Biochemist: The target is 3-dehydroquinate dehydratase from Thermococcus onnurineus: MIVGVVLAKNAQKAVEKIKSGEADLYEVRLDHFSSFDGLEELEPFAPNLIFTFRSYEEGGRREASDEERLRVYKRVLELYPAYVDVGLNSGIAERVVKEAREKRVGVVLSYHNFEETPDFWELLGVVKAMEALEPDVMKIVTMARSLGDNLRIARLYEGRENVVAFCMGSLGRLSRLISALLAPFTYASLDEEAAPGQLTVEELRRAIEVVGDGR

The starting nanobody, numbered sequentially along its chain, is: EVQLVESGGGLVQPGGSLRLSCAASGFTVNIAAMGWFRQAPGQEREFVALIAWGTDSTDYEDSAKGRFTISRDNAKNTVYLQMNSLKPEDTGVYFCAAMELVLDRSYFDSYWGQGTQVTVSS

Structural biologist: Every structure and outcome discussed here is computed rather than measured.

Biochemist: What does S57W+L103Q do to the binder?

Structural biologist: It is predicted to destabilize the complex severely. In CDR2, S57 hydrogen-bonds to the target's K128 and E131. Tryptophan gives up both bonds and lies against target L124. In CDR3, L103 only brushes the target, and glutamine finds no lasting contact. The whole binder docks differently, perhaps because the indole cannot fit where serine sits, though the pair leaves the blame unassigned.

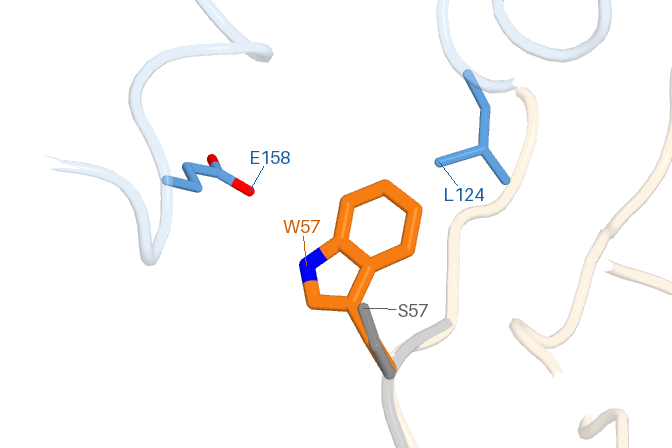
S57W near target L124 and E158, with the old binder laid onto the new pose, the old side chain gray, the new one orange and target residues blue. Each close-up shows one of several predicted models, with close polar atoms joined by dashes; the text follows the consensus of the predictions, so the two can differ.

Biochemist: How about L103P+D104G in CDR3?

Structural biologist: That scores slightly below the start, which remains the working design. Binder D104 sits near target D66, a like charge, but bonds to the backbones of target N89 and G91. Glycine removes the charge and loses those bonds, while proline makes no steady contact. The lost bonds may outweigh any relief from repulsion.

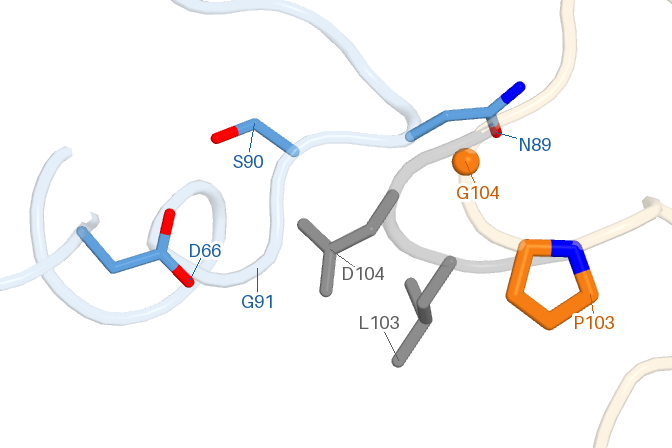
L103P+D104G with target D66, N89, S90 and G91.

Biochemist: And A32P+R105S, in CDR1 and CDR3?

Structural biologist: Predicted affinity decreases. Proline still rests on target A129, and serine keeps the backbone hydrogen bond to target N89, so the direct contacts don't explain it. Other CDR3 contacts shift, with both gains and losses.

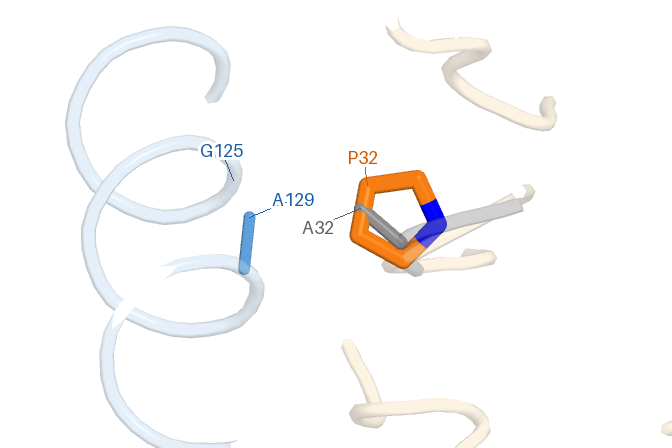
A32P beside target G125 and A129.

Biochemist: What happens with L103R alone?

Structural biologist: Predicted affinity is essentially unchanged. Where leucine grazes target N89 and S90, arginine reaches the backbone of target L88 and forms a salt bridge with target E94. Meanwhile, binder V102 loses its bond to N89. Exposed salt bridges often barely repay the cost of shedding water, which may apply here. The edit is not kept.

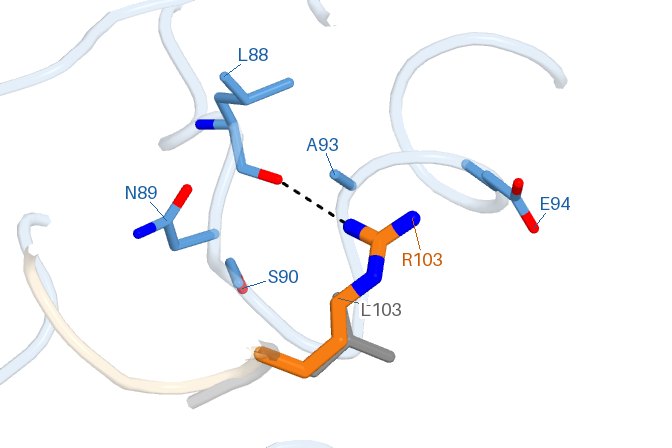
L103R among target L88, N89, S90, A93 and E94.

Biochemist: What about its neighbor, with V102I?

Structural biologist: It probably scores below the working design, though that is uncertain. Both residues bond to target N89 through their backbone, and the extra methyl group adds no contact, so the interface offers no clear explanation.

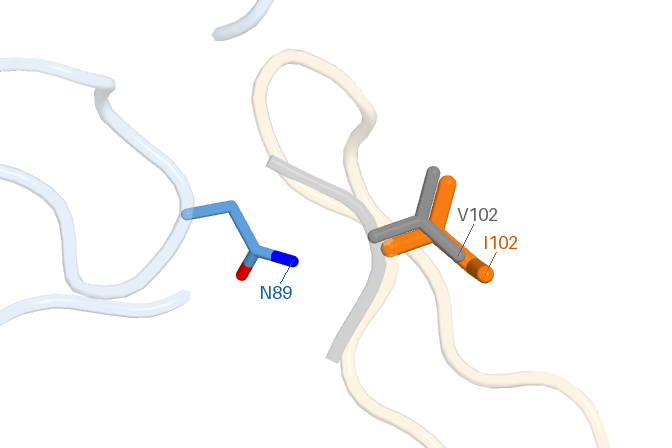
V102I next to target N89.

Biochemist: How does L50W+T55R fare in CDR2?

Structural biologist: Predicted affinity decreases sharply. Beforehand, binder L50 nestles against target L124, and T55 skims target E131 and A132. Afterward, the binder cannot be placed reliably, so there are no new contacts to read. Crowding is plausible with two larger side chains, but either could be responsible.

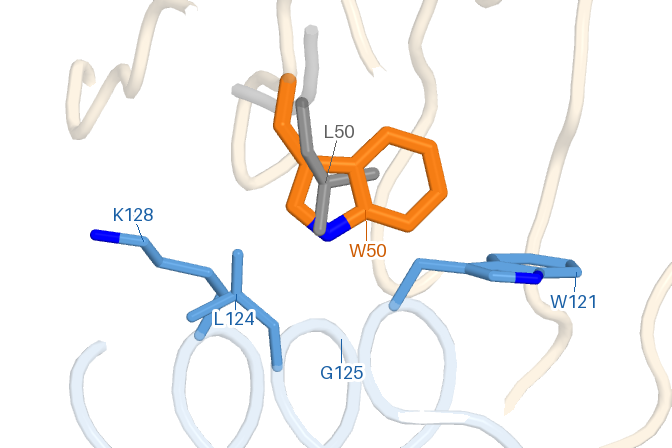
L50W with target W121, L124, G125 and K128.

Biochemist: Back in CDR3, what comes of R105Q+F108L?

Structural biologist: It scores level with the working design and is set aside. Binder F108 fills a hydrophobic patch formed by the target's L88, Y111, V126 and A129. Leucine retains Y111 and V126, while glutamine loses the backbone bond to target N89. A smaller hydrophobic residue seems adequate at 108, at least in this pairing.

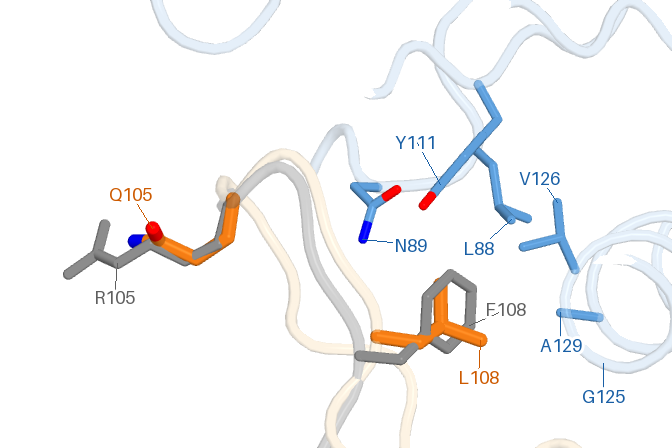
R105Q+F108L with target L88, N89, Y111, V126 and A129.

Biochemist: And F108I?

Structural biologist: That edit is predicted to destabilize the complex. Isoleucine leaves the patch for target P118 and E122, and binder A32, A33 and S57 lose contacts along the target's helix. Since leucine is tolerated, shape may be the issue: isoleucine branches right next to the backbone.

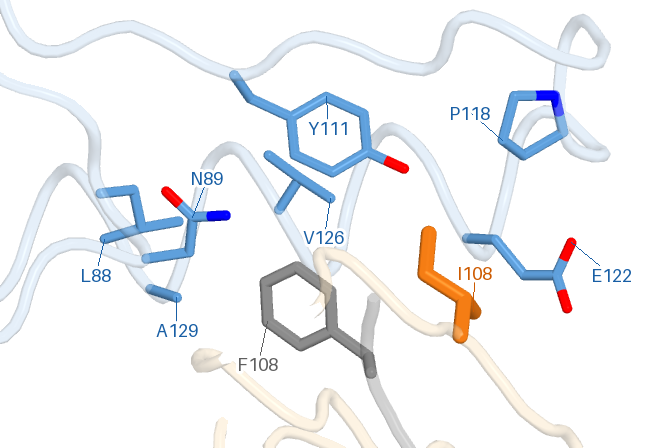
F108I with target L88, Y111, P118, E122, V126 and A129.

Biochemist: What does V29T+A33V do in CDR1?

Structural biologist: Predicted affinity holds steady, so the working design is still the start. Position 29 has no stable contact either way. Residue 33 moves from target K128 to G125, and contacts elsewhere come and go, apparently in an even trade.

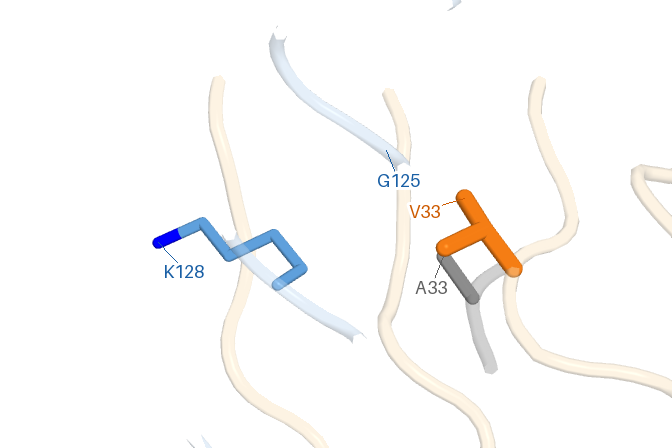
A33V near target G125 and K128.

Biochemist: How about D104Y+S106P in CDR3?

Structural biologist: This step is predicted to stabilize the complex and becomes the working design. Tyrosine hydrogen-bonds to target D66, where aspartate had placed one negative charge near another. It also keeps the backbone pairing with target N89 and leans on G91. At 106, serine's bond to the backbone of target E57 gives way to one between proline's backbone and target Y111. Relieved repulsion and a stiffer loop could both help, but neither edit is tested alone.

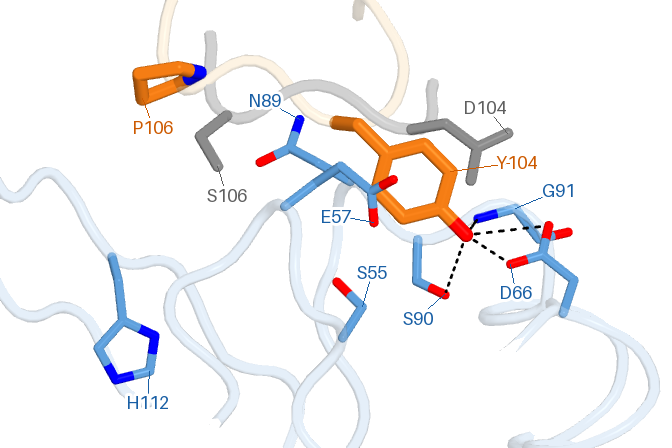
D104Y+S106P with target E57, D66, N89, G91 and H112.

Biochemist: From there, what does G54K+V102I do?

Structural biologist: Predicted affinity increases slightly, and both edits carry forward. In CDR2, glycine has no regular partner, whereas lysine reaches target A132, presumably with its hydrocarbon stem. Residue 102 keeps its backbone bond to target N89. V102I alone was probably unfavorable, which hints at lysine as the contributor, but that was in a different background.

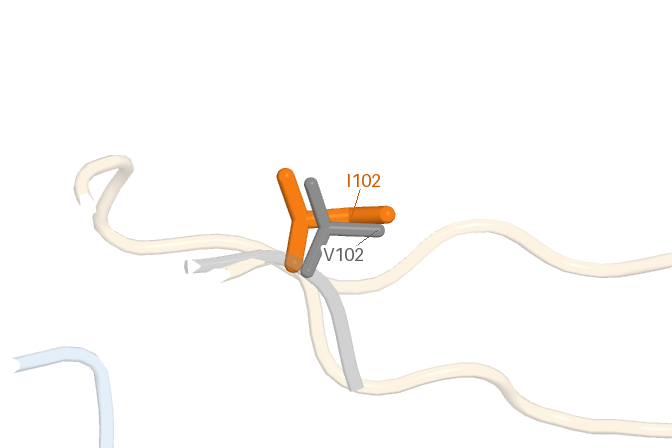
V102I, with no target residue close enough to be drawn.

Biochemist: What about combining A33V+R105S?

Structural biologist: It scores below the working design. Alanine here only grazes target K128, while valine touches W121, G125 and K128. Serine preserves the backbone bond to target N89. However, binder A32, F47 and S57 lose their contacts with target A129, W121 and E131, respectively. Valine may gain contacts at its neighbors' expense, but it was tolerated in an earlier pair, and R105S has now appeared in two unfavorable ones.

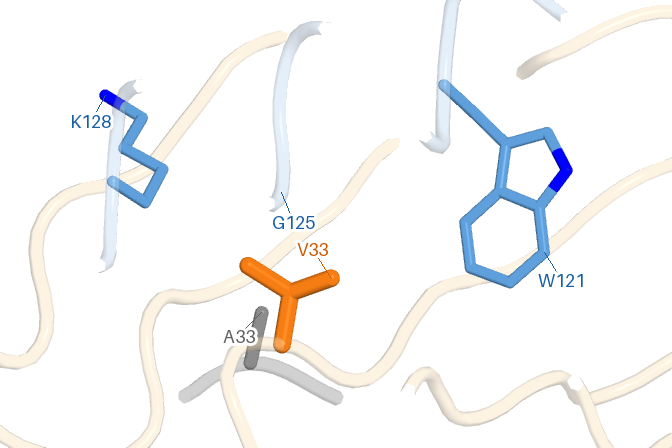
A33V with target W121, G125 and K128.

Biochemist: And Y107T in CDR3?

Structural biologist: There is no appreciable change in predicted affinity, and tyrosine stays. Threonine loses the backbone bond to target N89 and only skims N89 and Y111. Gains elsewhere, such as binder M99 against target V126, may compensate.

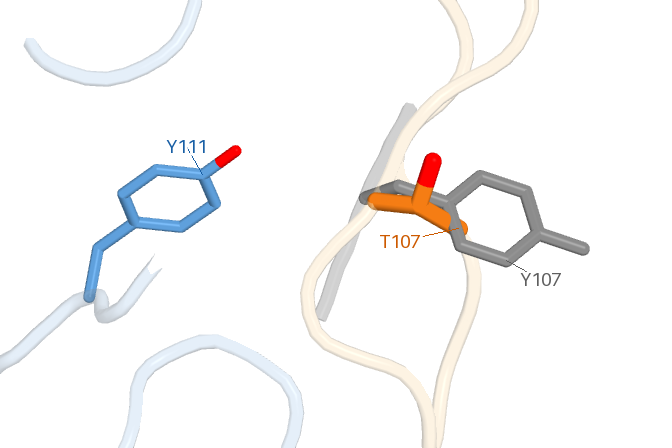
Y107T beside target Y111.

Biochemist: What does S110H do, further along that loop?

Structural biologist: It scores slightly above the working design and is kept. Serine hardly reaches target W121, while histidine lies against both W121 and E122. Its ring probably spans a gap that serine cannot, although binder F47 loses touch with target L124.

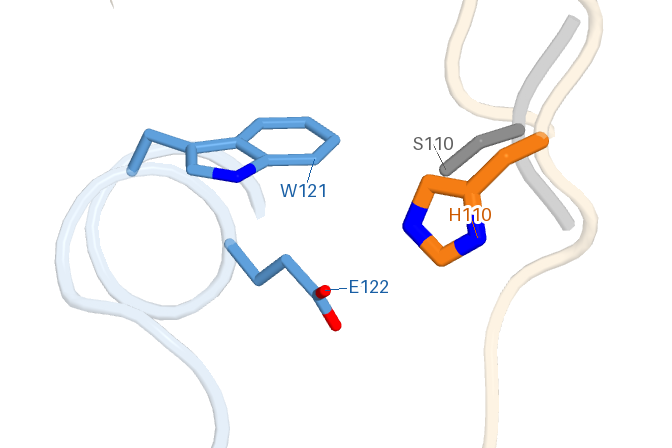
S110H with target W121 and E122.

Biochemist: And A52G in CDR2?

Structural biologist: It is predicted to stabilize the complex slightly, so it joins the working design. Removing the methyl group loosens this residue's contact with target K128, but binder A33, F47 and T55 now meet target K128, L124 and E131, respectively. Several CDR3 contacts with target N89 disappear. The extra room may let the binder settle against the helix.

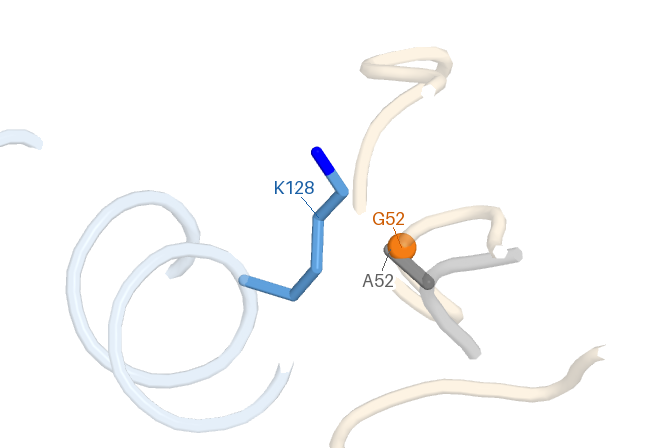
A52G next to target K128.

Biochemist: Which design comes out best overall?

Structural biologist: The one carrying A52G+G54K+V102I+D104Y+S106P+S110H. It scores far above the start, with a confidently predicted interface: EVQLVESGGGLVQPGGSLRLSCAASGFTVNIAAMGWFRQAPGQEREFVALIGWKTDSTDYEDSAKGRFTISRDNAKNTVYLQMNSLKPEDTGVYFCAAMELILYRPYFDHYWGQGTQVTVSS

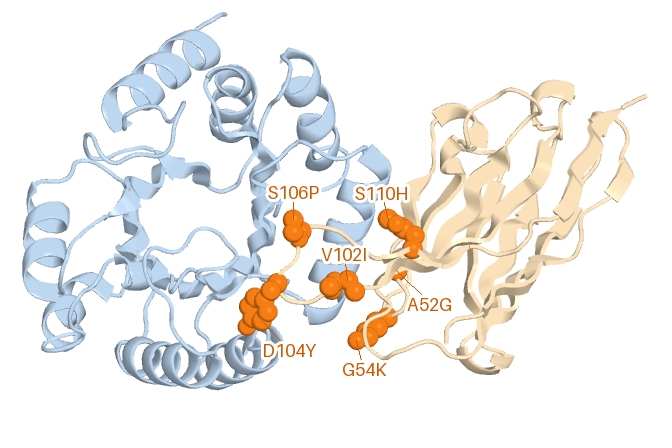
The whole final complex, with the target pale blue, the binder pale orange and side chains that differ from the start as orange spheres.

Biochemist: So what does this target want from a binder?

Structural biologist: The predictions favor hydrophobic cover for the target helix running from W121 to A132. Binder framework residues F37 and F47, together with L50 and M99, cover its W121 and L124, and histidine at 110 adds ring packing and a hydrogen bond to target E122. Beside these, binder S57 supplies a small polar partner for target K128 and E131, and D59 an acid for target K128 and R160. Glycine suits position 52, and phenylalanine, or perhaps leucine, suits 108.

On the target's loop around N89, they favor backbone hydrogen bonds from binder positions 104 and 105. Tyrosine at 104, facing target D66, together with proline at 106 gives the clearest predicted gain.

They argue against the bulky pairs that put tryptophan at 50 or 57, against isoleucine at 108 and, more tentatively, against serine at 105 or an acid near target D66. Added contacts alone do not ensure higher predicted affinity, so judge each new side chain by what its neighbors lose as well.